Nanobody variants against glycine cleavage system H protein

The target is glycine cleavage system H protein from Hyphomicrobium.

Target sequence: MPSSLSDEIGFHPCHLWVRRCSEPGEAHVGLSDFAQKQLGKIMYVDLPQTGTSIEADIPFGTVESFKVVSELLAPVSGVVVDVNGSLKGQANLLNDDCYGAGWLVRIRVDENADLSPLLTADAYMQMLGAKAR

Starting nanobody (both chains are numbered sequentially): ELQLVESGGGLVQAGGSLTVSCAASGFTISDNVVGWSRQAPGKERELVAMILLSGRTVYADTVEGRFTISRDNAKNTLYLQMNSLKPEDTAMYYCVAFLRPPGSSRGDGSVYWGQGTQVTVSG

Backbone model:
């Protein structure tokens, strides 16, 4: 019987990923590879403080590239429990390691959060397949 | 049984307007993320518009300002109003729904498409 889903990742159609942590009910949130490529070189990111509640589909931060400033829409509802301090001065991690060191926030996911919008990696890649080249 | 049936496509001159619609059955449009994707001949599919669970709308850069997605919950129908049409908007337009499989409780949702409606923009 599997005891952990520590590598489970879900993709919101708005191109943010959610990956469960080892701590029950917690998850990391970050930009998908598609999102960071669309933005180009990322210069700055503005993220909420620990303790902030974020609500699905509501902006929780911004990301600025040479091309554009984009809102980060929360992929699920929860409370921020950690913010990636490495991004201060190293916003390039969002481009260079978007699924690893370039995570944005860690959240405690609300007990009644609606996870239905999250796609499997395969479904997300199917959504992008006509465009991801 | 889940069905998505698009209609309203046709031939329109550049600069013109057209609305396509999608009748949904087997699920409730307002309970799910829904949207429009298109595929031009020889091109990959492009997701052009979505309505999120909150009701917030999101658009691809290629259509923002020109296209408007909306829904009529009483008719369980999704719409795409397309204005200022360009020849590059010529494509098969698909209604899409982002649903999780029955019995799934994790982020393993799937994408469902209809059969499409052709929009042709002549210059």
């Amino acid at each position: 019987m599997p005891s952990s889903l520590s590598d489970e990742i879900g993709f919101h159609p708005c191109h943010l990923w959610v990956r469960r942590c080892s701590e029950p009910g917690e998850a990391h949130v970050g930009l998908s590879d598609f999102a960071q490529k669309q933005l180009g070189k990322i210069m700055y990111v503005d993220l909420p403080q620990t303790g902030t509640s974020i609500e699905a589909d509501i902006p929780f931060g911004t990301v600025e590239s040479f091309k554009v400033v984009s809102e980060l829409l929360a992929p699920v509802s929860g409370v921020v429990v950690d913010v990636n301090g490495s991004l201060k001065g190293q916003a390039n991690l969002l481009n260079d390691d978007c699924y690893g060191a370039g995570w944005l926030v860690r959240i405690r996911v609300d007990e009644n959060a609606d996870l239905s919008p999250l796609l499997t990696a395969d479904a997300y890649m199917q959504m992008l397949g006509a465009k991801a080249r | 049984e889940l069905q998505l049936v698009e209609s309203g496509g046709g031939l329109v001159q550049a600069g013109g307007s057209l609305t396509v619609s999608c009748a949904a059955s087997g699920f409730t449009i307002s309970d799910n993320v829904v949207g429009w994707s298109r595929q031009a001949p020889g091109k990959e599919r492009e997701l052009v518009a979505m309505i999120l669970l909150s009701g917030r709308t999101v658009y691809a850069d290629t259509v923002e300002g020109r296209f408007t997605i909306s829904r009529d919950n009483a008719k369980n129908t999704l719409y795409l109003q397309m204005n200022s049409l360009k020849p590059e908007d010529t494509a098969m337009y698909y209604c899409v729904a982002f649903l999780r499989p029955p019995g799934s409780s994790r982020g393993d949702g799937s994408v469902y498409w209809g059969q499409g409606t052709q929009v042709t923009v002549s210059g």

Every structure and outcome here comes from computational prediction, with nothing measured at the bench.

1. F98L/G109S changes two CDR3 residues. Binder F98 rests against target P13, L119 and M127, and G109 shares a backbone hydrogen bond with target L118. The variant's predicted affinity increases, making it the running best. L98 keeps P13 and L119, binder W113 picks up M127, and S109 hydrogen-bonds to the backbone of target S116. The new hydroxyl may anchor the loop, but either substitution could be responsible.

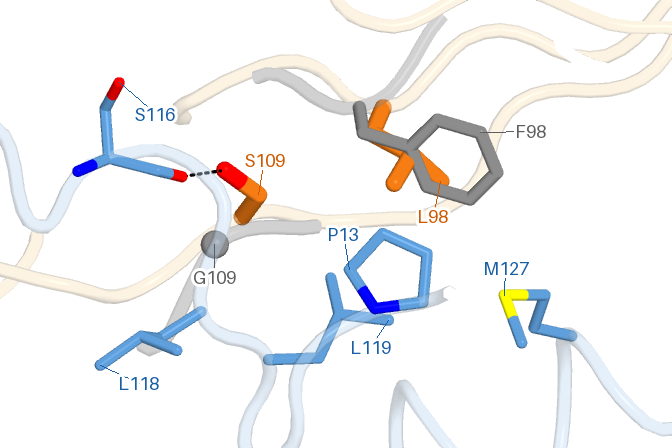
F98L/G109S near target P13, S116, L118, L119 and M127, with old side chains gray, new ones orange and target residues blue. Each close-up shows one of several predicted models, with close polar atoms joined by dashes; the discussion ignores those that don't recur across predictions.

2. L52K/R56Y alters CDR2, where L52 touches target C14 and D57, and R56 meets target L73 and hydrogen-bonds to the D57 backbone. Predicted binding is greatly weakened relative to the running best, and no reliable pose emerges. Burying a lysine or losing the arginine's hydrogen bond could each be costly.

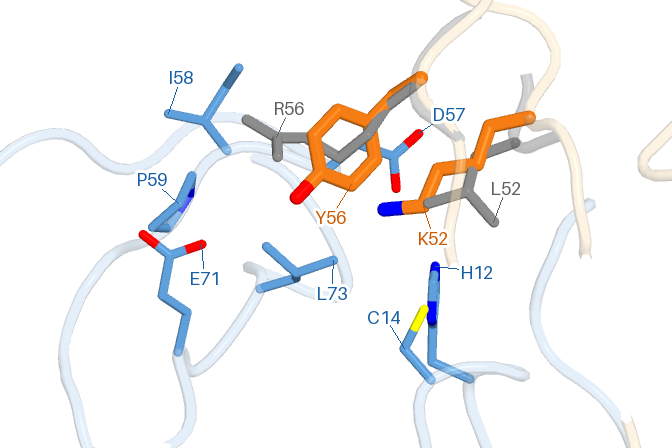
L52K/R56Y laid onto the earlier pose, with target H12, C14, D57, I58, P59, E71 and L73.

3. L53H/R56M replaces CDR2's L53, which lies against target P117, and R56, the partner of target D57 and L73. The computed outcome, compared with the running best, is a large loss. The nanobody cannot be placed with confidence. Methionine lacks arginine's hydrogen-bond donors, and histidine is more polar than leucine, so both may contribute.

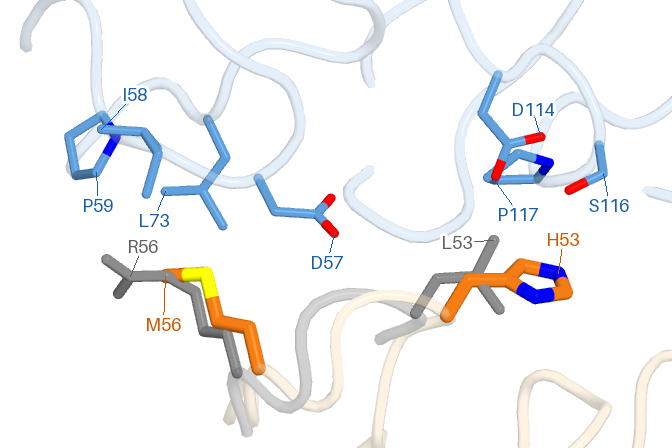
L53H/R56M with target D57, I58, P59, L73, D114, S116 and P117.

4. L52H changes only the binder leucine beside target C14 and D57. In sum, the prediction is a major setback, with no dependable pose. This time position 52 is isolated, and the result suggests that its site favors an aliphatic side chain over a polar ring.

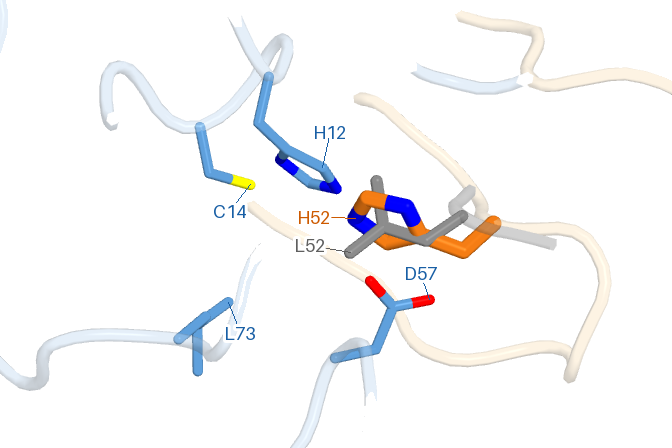
L52H laid onto the earlier pose, with target H12, C14, D57 and L73.

5. M50Y swaps the CDR2 methionine that contacts target P13. Modelling places it below the running best. Y50 touches target M127 instead, binder L47 gains target F34 and L128, and binder G107 forms a backbone hydrogen bond with target L118. The rigid ring probably fits poorly beside P13 and shifts the interface, at a cost the new contacts do not repay.

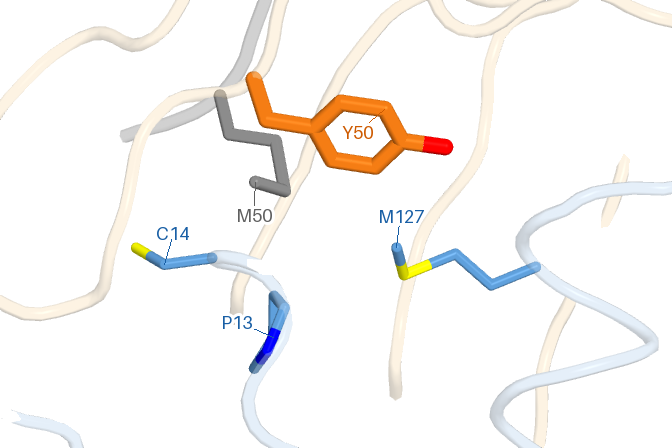
M50Y with target P13, C14 and M127.

6. D108L replaces a CDR3 aspartate that only grazes target L118 and T120. Benchmarked against the running best, it ranks higher for predicted binding and is carried forward. L108 nestles against target G10, L118, L119 and T120. Elsewhere, binder V33 contacts target P117, R56 forms a salt bridge with target E71, and S109 adds a backbone hydrogen bond with target T120. Leucine likely covers a largely nonpolar patch where a carboxylate would pay to shed its water.

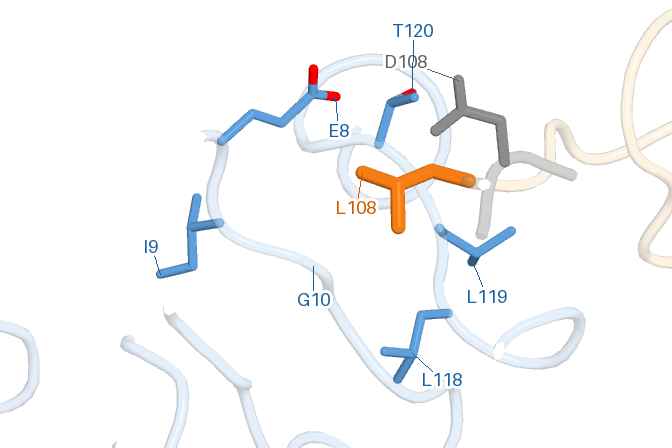
D108L with target E8, I9, G10, L118, L119 and T120.

7. S109D/S110D puts two acids into CDR3. Binder S109 hydrogen-bonds to the target backbone at S116, L118 and T120, while S110 just brushes target L119 and A123. Predicted affinity drops sharply, leaving no trustworthy pose. Aspartate cannot donate a hydrogen bond as the serine hydroxyl does, which may matter at 109, though D110 could share the blame.

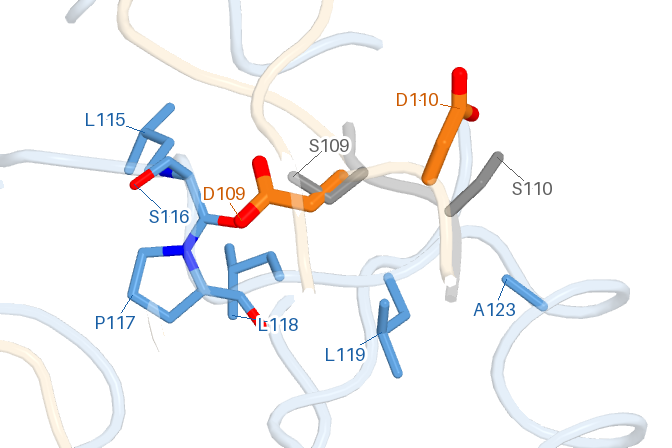
S109D/S110D laid onto the earlier pose, with target L115, S116, P117, L118, L119 and A123.

8. G107S adds a side chain to a CDR3 residue with no consistent target contact. The computed call is weaker binding than the running best. S107 finds no stable partner either, so the contacts do not explain the decline.

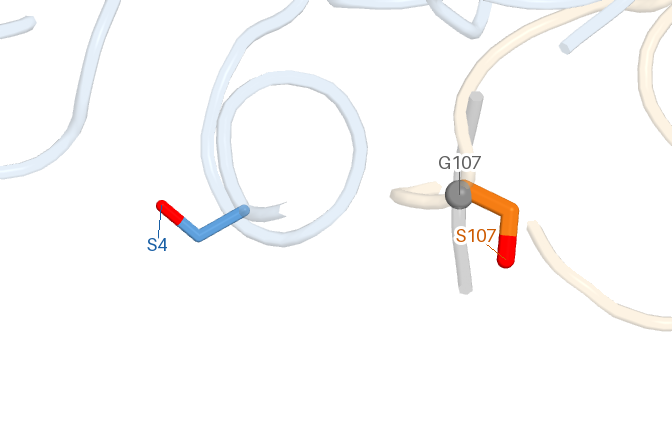
G107S with target S4.

9. V111N changes the CDR3 valine that sits against target L119 and the helix residues A123 and M127. Against the running best, the predicted outcome is a heavy loss. The pose becomes uncertain, plausibly because a polar amide is a poor match for this hydrophobic patch.

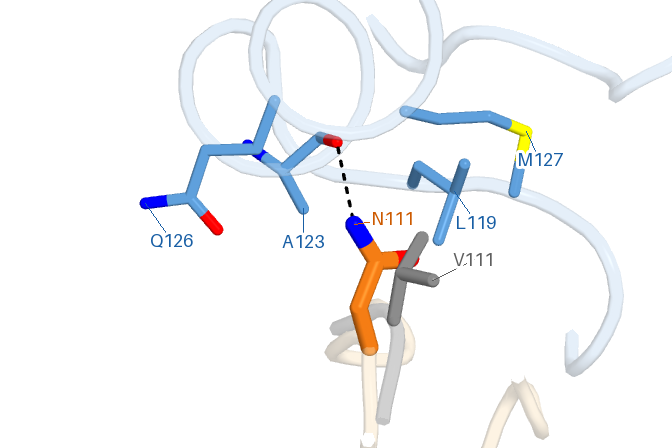
V111N with target L119, A123, Q126 and M127.

10. V33I enlarges the CDR1 residue touching target P117. The prediction amounts to a neutral change, so V33 stays. I33 still meets P117, while binder L108 loses target G10 and S109 loses its backbone bond to target T120. The extra carbon seems tolerated without offering a net benefit.

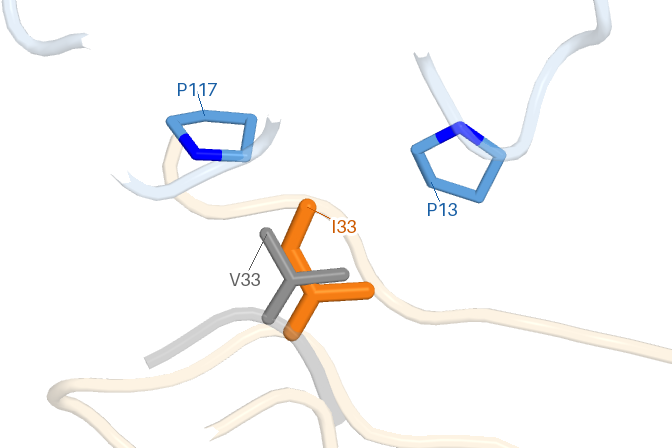
V33I with target P13 and P117.

11. R56K/S109Y alters binder R56, which engages target D57, E71 and L73, and S109, which bonds to the target backbone at S116, L118 and T120. Modelling puts the variant far below the running best, without a credible pose. Tyrosine may be too bulky so near the target backbone, and lysine keeps arginine's charge but not its hydrogen-bonding geometry.

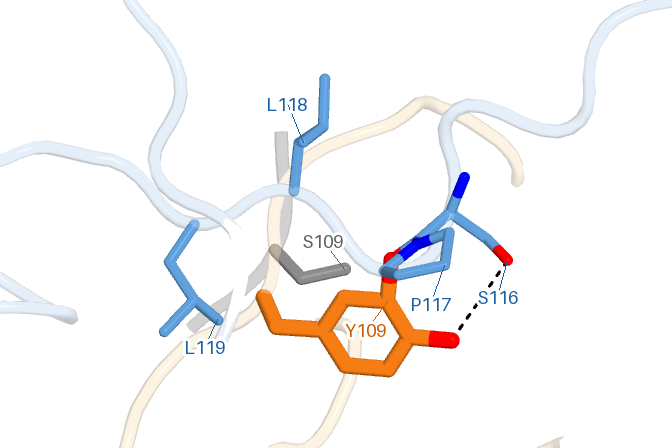
S109Y with target S116, P117, L118 and L119.

12. L53K/S54R adds two positive charges to CDR2, where L53 touches target P117 and S54 hydrogen-bonds to target D57. It ranks about equal to the running best for predicted binding and is not carried forward. K53 keeps P117, forms a salt bridge with target D114 and hydrogen-bonds to target S116. R54 pairs with target E55 and bonds to the backbone of target A56. Its own backbone still bonds to D57, but the serine's side-chain bond is gone, and binder V58 loses target C14. These losses may offset the new salt bridges, which often add little when exposed to water.

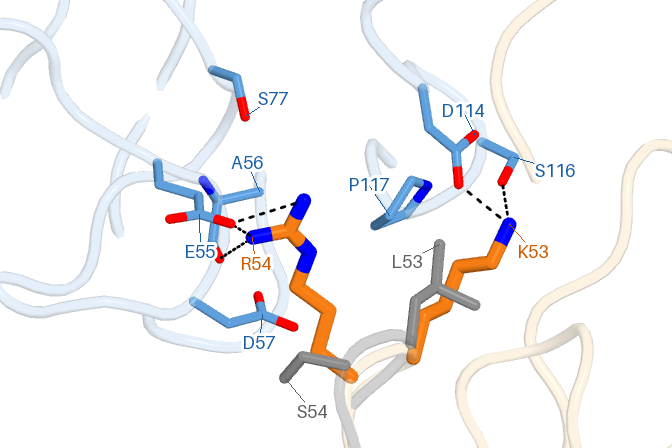
L53K/S54R with target E55, A56, D57, S77, D114, S116 and P117.

13. P102S/S109P replaces CDR3's P102, which has no lasting target contact, and S109, with its bonds to the target backbone. Expected affinity falls steeply, and the model settles on no clear pose. Proline lacks both a hydroxyl and a backbone NH, making 109 the likelier cause, although P102S is not tested alone.

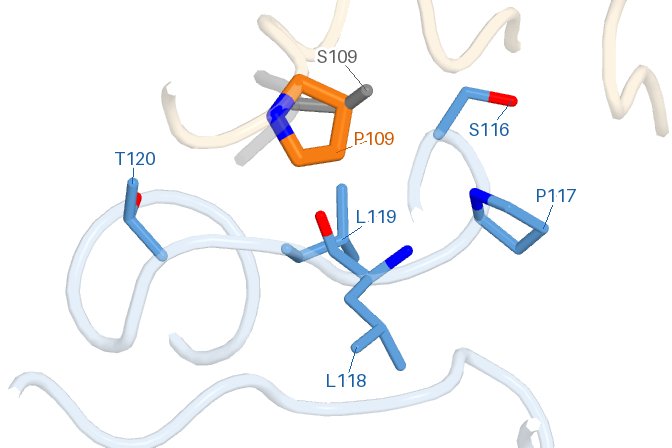
S109P laid onto the earlier pose, with target S116, P117, L118, L119 and T120.

14. G107Q/S109E changes binder G107, which has no regular partner, and S109, bonded to target S116, L118 and T120. The modelled call is much weaker binding than the running best, with no reliable placement. Glutamate may not fit where serine does, and a contribution from Q107 cannot be excluded.

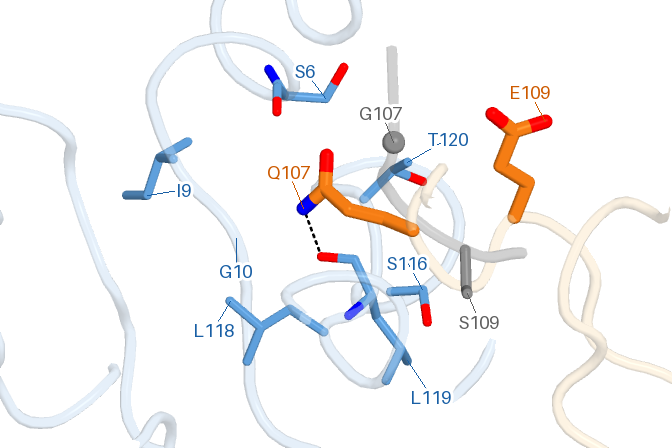
G107Q/S109E with target S6, I9, G10, S116, L118, L119 and T120.

15. L98I/G107K changes binder L98, resting on target P13 and L119, and G107, which makes no persistent contact. The predicted outcome is a gain, and this variant becomes the running best. I98 keeps both partners and adds target P117, while K107 has no steady partner. Isoleucine's branching may fit better, or lysine may complement the target's overall negative charge; the two effects cannot be separated here.

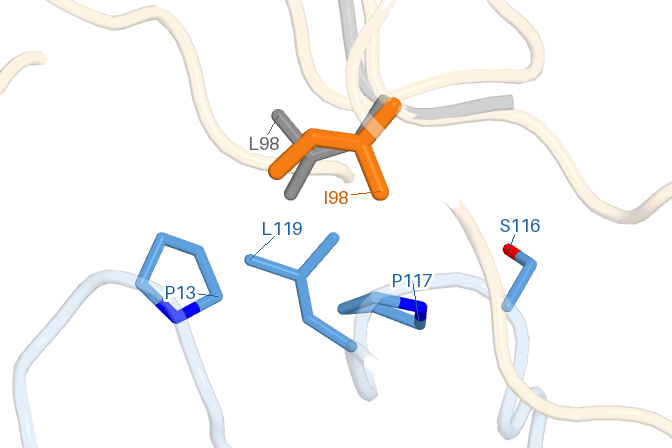
L98I with target P13, S116, P117 and L119.

16. R56Y/I98L replaces binder R56, which engages target D57, E71 and L73, and I98, which touches target P13, P117 and L119. Overall, the prediction is a severe setback. Y56 retains only L73, and L98 trades P117 for target M127. Binder R45, L52 and R100 gain target G129, H12 and D114, respectively, while binder V33, L53 and L108 lose target P117, D114 and G10. Since leucine at 98 is tolerated in earlier designs, losing the arginine's polar bonds is probably the larger cost, though this is not isolated.

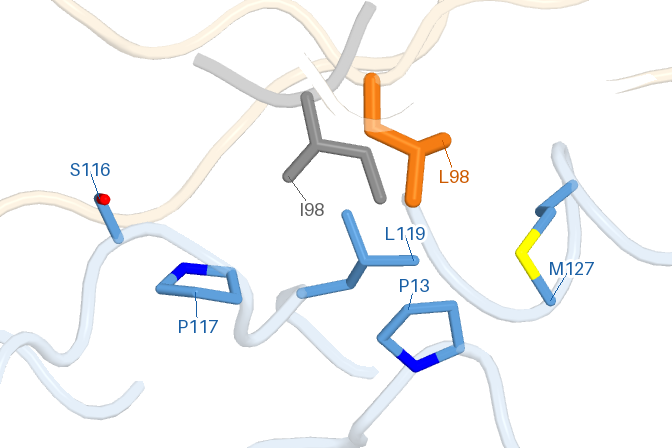
I98L with target P13, S116, P117, L119 and M127.

The overall best is variant 15, which carries F98I/G107K/D108L/G109S relative to the start. It ranks far above the start for predicted binding, and its interface is modelled with confidence.

Final sequence: ELQLVESGGGLVQAGGSLTVSCAASGFTISDNVVGWSRQAPGKERELVAMILLSGRTVYADTVEGRFTISRDNAKNTLYLQMNSLKPEDTAMYYCVAILRPPGSSRKLSSVYWGQGTQVTVSG

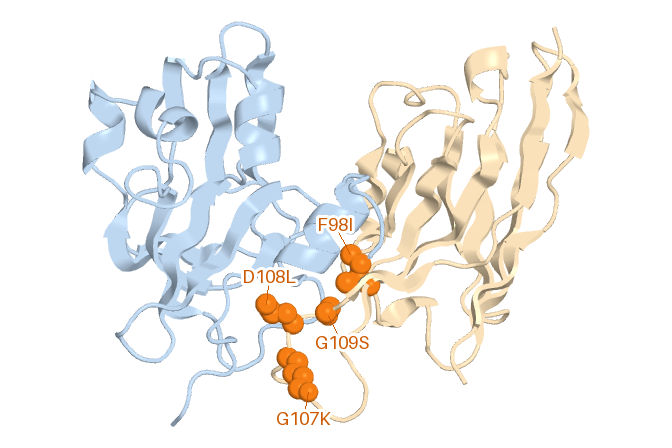
The whole final complex, with the target pale blue, the binder pale orange and side chains that differ from the start as orange spheres.

Against this target, the predictions favor aliphatic CDR3 side chains around a small hydrogen-bonding residue. Binder I98 covers target P13, P117 and L119, L108 lies along target G10 and L118 to T120, and V111 meets target L119 and A123. Among them, binder S109 bonds to the target backbone. Outside that loop, binder V33 touches target P117, and framework L47 and W113 cover target M127.

In CDR2, they favor flexible M50 on target P13, aliphatic L52 beside target C14 and D57, and R56 reaching target D57, E71 and L73. Binder positions 53 and 54 accept a pair of basic residues, without predicted benefit.

The predictions argue against polar replacements at binder 52 or 111, tyrosine at 50 and serine at 107. Every variant that replaces R56 or S109 also fares far worse, always alongside a second substitution, so keeping both is the cautious choice.